The target was a GreA/GreB family elongation factor from Ramlibacter, possibly a single domain of it.

Target sequence: MQSFVPRPPGRIVTQTDYVHLTRLLREGGPELPGASEVELALREGVLLASSSVAPGVVTMGAQVFLVGDADEPPTQVTLVYPQDADSASGRISVLSPLGAGLFGLSVGETASWRAFGRVHSARIVSVLAKHANARGVAP

Starting nanobody, numbered sequentially along the chain: EVQLVESGGGLVQAGGSLRLSCVASGITISNHLMAWYRQPPGNERDWVATIFLDLTYYADSVKGRFTVSRDNAKNTLYLQMNSLEPEDTATYYCWDQWANIWGQGTLVTVSS

Predicted starting complex, target first:
Amino acid sequence: MQSFVPRPPGRIVTQTDYVHLTRLLREGGPELPGASEVELALREGVLLASSSVAPGVVTMGAQVFLVGDADEPPTQVTLVYPQDADSASGRISVLSPLGAGLFGLSVGETASWRAFGRVHSARIVSVLAKHANARGVAP
Amino acid sequence: EVQLVESGGGLVQAGGSLRLSCVASGITISNHLMAWYRQPPGNERDWVATIFLDLTYYADSVKGRFTVSRDNAKNTLYLQMNSLEPEDTATYYCWDQWANIWGQGTLVTVSS
Repeated sequence: MQSFVPRPPGRIVTQTDYVHLTRLLREGGPELPGASEVELALREGVLLASSSVAPGVVTMGAQVFLVGDADEPPTQVTLVYPQDADSASGRISVLSPLGAGLFGLSVGETASWRAFGRVHSARIVSVLAKHANARGVAP
Repeated sequence: EVQLVESGGGLVQAGGSLRLSCVASGITISNHLMAWYRQPPGNERDWVATIFLDLTYYADSVKGRFTVSRDNAKNTLYLQMNSLEPEDTATYYCWDQWANIWGQGTLVTVSS
């Protein structure tokens, strides 16, 4: 018996993110680095109501704790729309390579993205949703 | 005014131990990603250790010798440094990623 099971390729997308990102891409997103990957996530991802999405899914506005290779400092980023990006505060555009690589993934998964001619990766260790419903979640 | 202030540096012989402190004022650090970096003389700043909630991560050169921790009641970040080596000689800085601020540093000199 062959024991190989490929990882499903899908991303998890909330209905709210679907609407807002579809509009963003129509208005001029296709030439940006991550636009194709986000468009694919919207087209082929698992679309769920926001109330049905597990807390560990990277949605728009999420704060994501990332751990890369050995000797790389861990970092925390916030996934935002391009107009809200600010690298000094860790707010990264969903259309950046890293942002597109994160969108729709979950805690425990590894994001991959290409920048400067190399493939980078980081494991998603923690996700805090922008509008958390759970007690004790920081704003 | 938001401020990070390091202390606890000094001269120590190889094999010795030091405990560094970083006291935060003007912010509460309990749920922030905090880190220690060090700058050896004449070199760039190097990452040493990171703490986020209960999670800790270390550069390979200090694993097993250094321990980062946080005391939320005192709003203070610590770096316990054991089995010090001359290569650990550096100015040590704490960093709060949320505020993107650095302390002014505390010098550690390890003599053979």

All structures and binding effects described here, however plausible, were computed rather than measured.

The first step introduced L33E/F52Y into the nanobody, and predicted binding was far weaker than for the starting design, which remained the running best. L33 in CDR1 had packed against target F65, T75 and Q76, and F52 in CDR2 against F65 and Q76. The variant could not be placed reliably. A charge beside the target's aromatic ring may have been costly, but the two mutations were not separated.

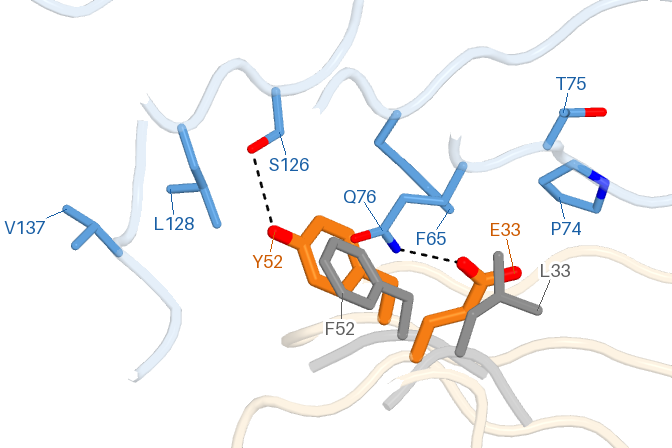
L33E/F52Y near target F65, T75 and Q76, with old side chains in gray, new ones in orange and target residues in blue. Here and below, any dashes link polar atoms that lie close in one sampled model; some don't hold up in repeat predictions, and the text doesn't count them.

In the next step, the F52L/W98N variant was predicted to bind more tightly and became the running best. L52 kept the contact with target F65 but lost Q76. In CDR3, W98 had made no stable contact, whereas N98 grazed Q76. These small shifts did not explain the gain.

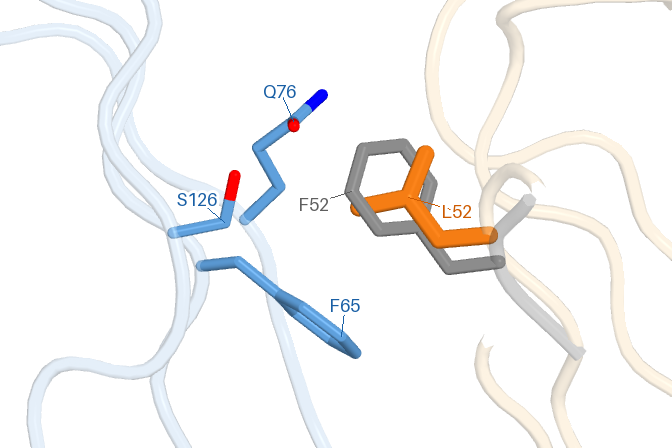
F52L with target F65, Q76 and S126.

As a variant of that design, L52Y/L53Y was a stronger predicted binder and was carried forward. Y52 reached both target F65 and Q76, and Y53 packed on target L128, where L53 had lacked a lasting contact. The larger rings plausibly covered more surface, although either could have supplied the benefit.

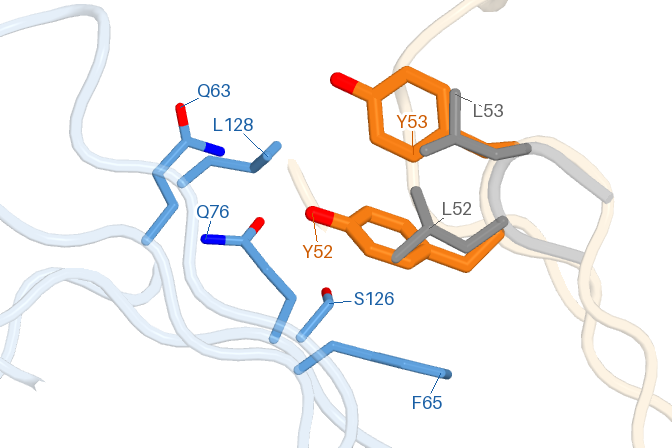
L52Y/L53Y with target F65, Q76 and L128.

Modelling suggested that T50L/Y52L/N98L left affinity much lower, and the mutations were dropped. Binder T50 had rested on target P74, Y52 on F65 and Q76, and N98 lightly on Q76 and S89. No dependable binding mode emerged. Since leucine had already been tolerated at 52, crowding at 50 or lost polarity at 98 seemed likelier causes.

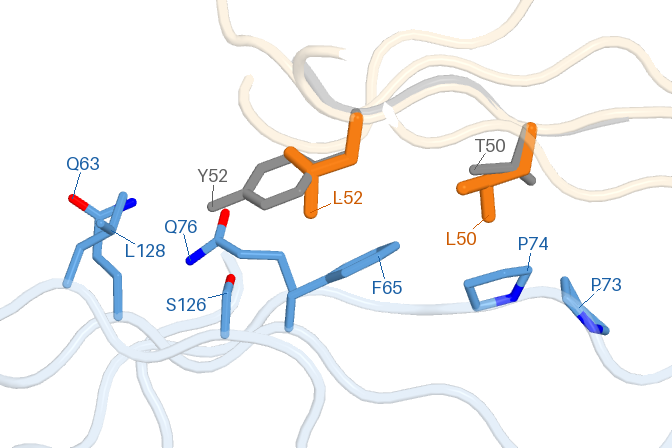
T50L and Y52L with target F65, P74 and Q76.

With Y52N/Y53W in place, predicted binding was about the same, and the running best was retained. N52 still packed on target F65 and formed a hydrogen bond to Q76, while W53 exchanged target L128 for S126 and R135. Polar bonding may have compensated for the lost ring at 52, or the two mutations may have offset each other.

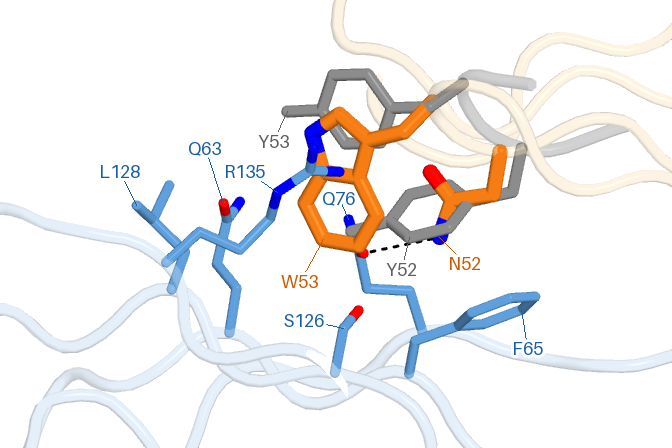
Y52N/Y53W with target F65, Q76, S126, L128 and R135.

The Y52S/Q97Y variant was computed to bind far less tightly and was discarded. Binder Q97 in CDR3 had hydrogen-bonded to target T75 and the backbone of Q76, and the variant's position on the target was uncertain. Tyrosine probably could not reproduce the amide's bonding geometry, and serine offered little surface to F65.

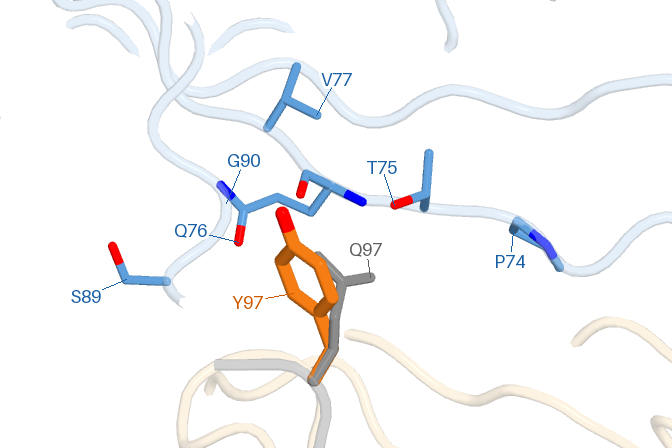
Q97Y with target T75, Q76 and V77.

Y53N/L55I/N100L was a much weaker predicted binder than the running best and was not kept. Binder Y53 had lain against target L128 and L55 against F65, while N100 had only brushed A88. No convincing complex was obtained. Losing a ring at 53 and branching closer to the backbone at 55 could each have disturbed CDR2 packing.

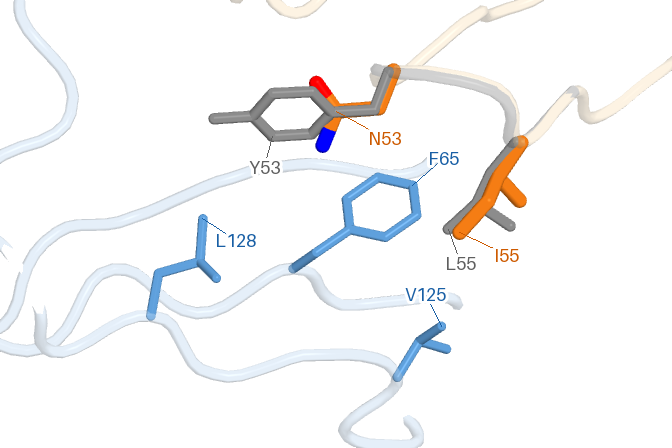
Y53N and L55I with target F65, V125 and L128.

The model indicated that Y52S/Y57F/A59G left affinity far lower, so the running best stood. Binder Y57 had spanned target F65, V67 and P74, and A59 had been marginally in contact with D71. The variant had no well-defined placement. Serine at 52 was again a suspect, but the missing hydroxyl at 57 or glycine's flexibility could also have mattered.

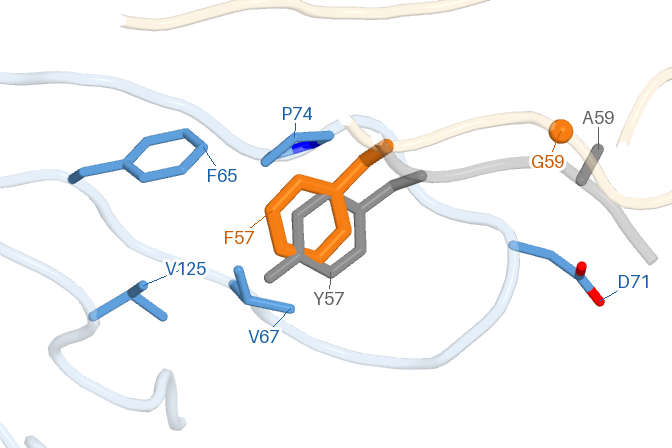
Y57F and A59G with target F65, V67, D71 and P74.

With Y52L/Y57S in place, predicted binding was far weaker, and neither mutation was retained. L52 preserved packing on target F65 and Q76, but S57 lost F65 and scarcely reached V67 and P74. Binder Y53 also shifted from target L128 to R135. The most likely cause was removal of the ring that had covered this hydrophobic patch from position 57.

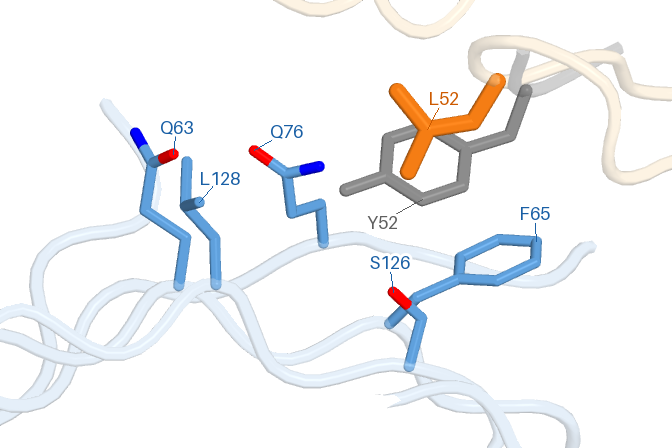
Y52L with target F65, Q76 and L128.

The Y53F/L55F/T56I variant was predicted to bind more tightly and became the running best. Whereas L55 had touched only target F65, F55 also packed on V125 and S126. F53 gave up the contact with target L128, and position 56 made no consistent contact before or after. Wider coverage of the target's strands by F55 was the plausible source of the gain, though it was not tested alone.

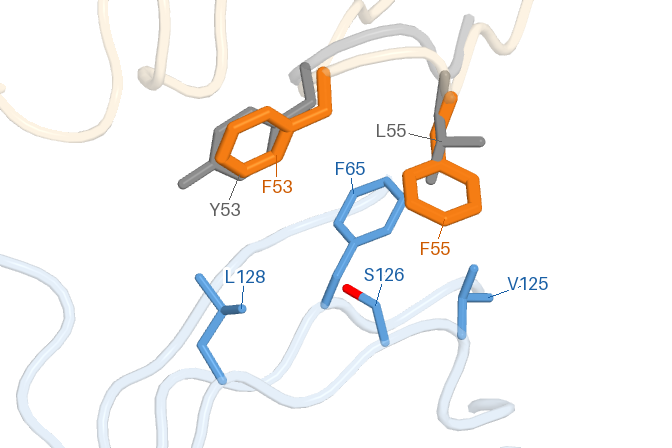
Y53F and L55F with target F65, V125, S126 and L128.

Relative to this design, L33V/T50N was a far weaker predicted binder and was rejected. Binder L33 had packed on target F65, T75 and Q76, and T50 on P74; the variant could not be positioned with confidence. Valine may have been too short, and asparagine a poor partner for the proline ring.

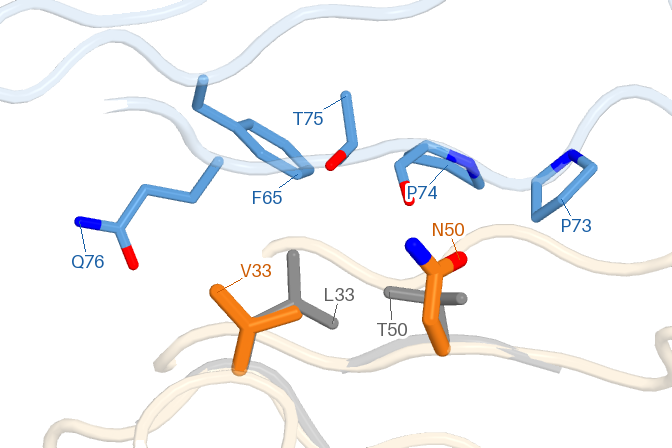
L33V/T50N with target F65, P74, T75 and Q76.

Calculations suggested that L33S/T50Y left affinity much lower, and the running best was unchanged. No reliable arrangement replaced the original packing on target F65 and P74 through Q76. Serine removed most of the nonpolar surface at 33, while tyrosine may have overfilled the space beside P74.

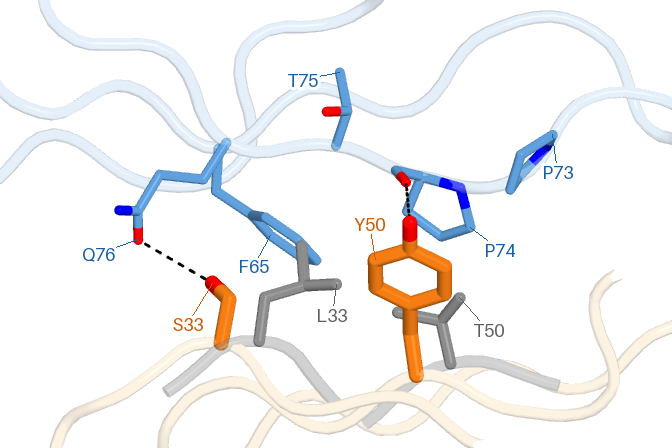
L33S/T50Y with target F65, P74, T75 and Q76.

With Y57W/N100A in place, modelled binding was far weaker, and the pair was set aside. The binding mode was unresolved. Because binder N100 had made only glancing contact with target A88, the likelier cause was a poor fit of the broader tryptophan against F65, V67 and P74.

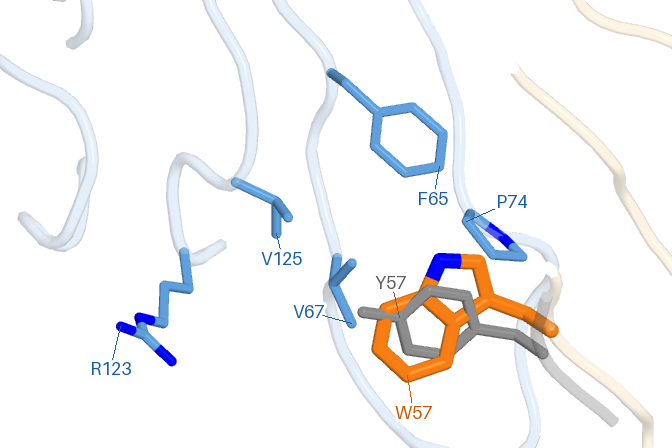
Y57W with target F65, V67 and P74.

The L33E/Y52F variant was expected to bind far less tightly and was not adopted. Both binder positions had contacted target F65 and Q76, and no trustworthy complex was found. Phenylalanine and tyrosine at 52 had each been compatible with leucine at 33, but neither with glutamate, which implicated L33E.

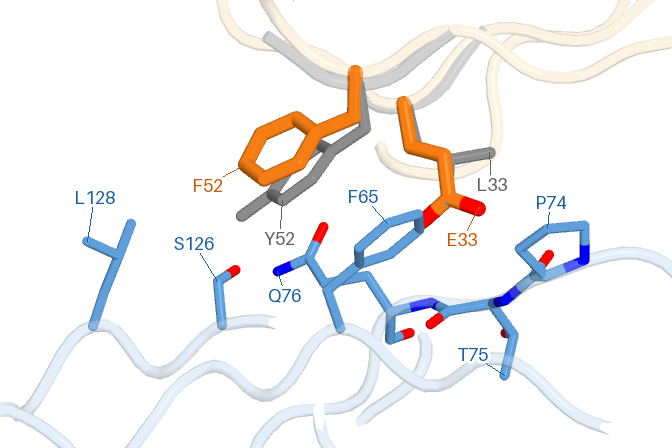
L33E/Y52F with target F65, T75 and Q76.

Y57V/Q97E was a much weaker predicted binder, leaving the running best in place. Its placement was again uncertain. Valine removed the ring that had covered target F65, V67 and P74. Glutamate resembled binder Q97 in shape but lacked its hydrogen-bond donor, which may have been needed at target T75 or the Q76 backbone.

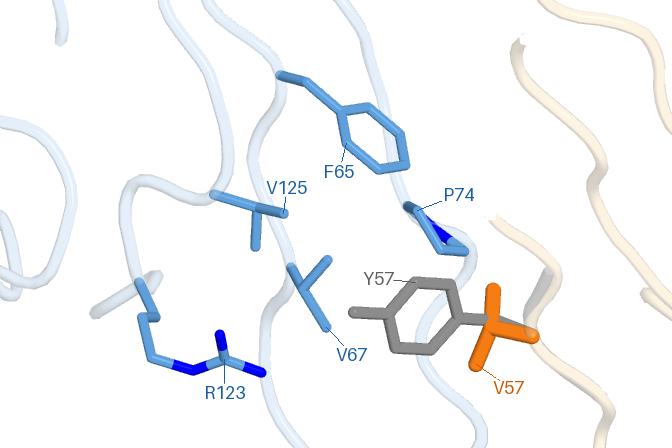
Y57V with target F65, V67 and P74.

The best design overall came from the Y53F/L55F/T56I step and differed from the start by F52Y/L53F/L55F/T56I/W98N. It was predicted to bind far more strongly than the starting nanobody, with a confidently modelled interface in which binder N98 also hydrogen-bonded to target Q76.

Final sequence: EVQLVESGGGLVQAGGSLRLSCVASGITISNHLMAWYRQPPGNERDWVATIYFDFIYYADSVKGRFTVSRDNAKNTLYLQMNSLEPEDTATYYCWDQNANIWGQGTLVTVSS

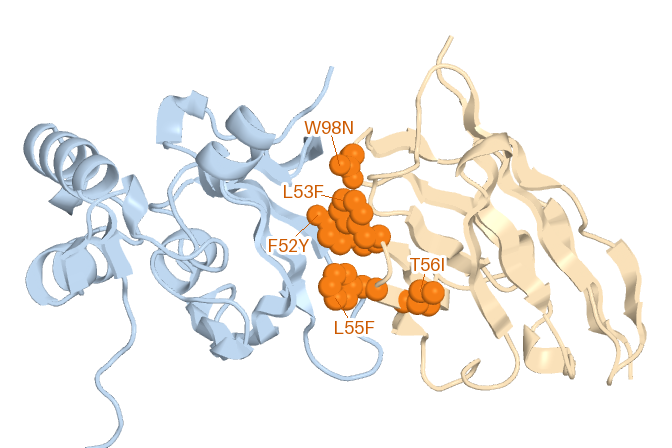
The whole final complex, with the target in pale blue, the binder in pale orange and side chains differing from the start as orange spheres.

Overall, the predictions favored nonpolar and aromatic coverage of target F65, V67 and P74, bordered by hydrogen bonds to T75 and Q76. On the binder, this meant leucine at 33, a compact threonine at 50, tyrosine at 57, phenylalanine reaching toward target V125 at 55, and neutral amides at 97 and 98. Position 52 accepted tyrosine, phenylalanine, leucine or asparagine, and 53 also varied. Framework W47 lay along target D71 through P74, and binder D60 made a backbone hydrogen bond to D71 despite their like charges; neither was mutated. The predictions argued against charged or shorter residues at 33, larger ones at 50, serine at 52, and any tested replacement of Y57 or Q97, although each of these was examined only alongside other mutations.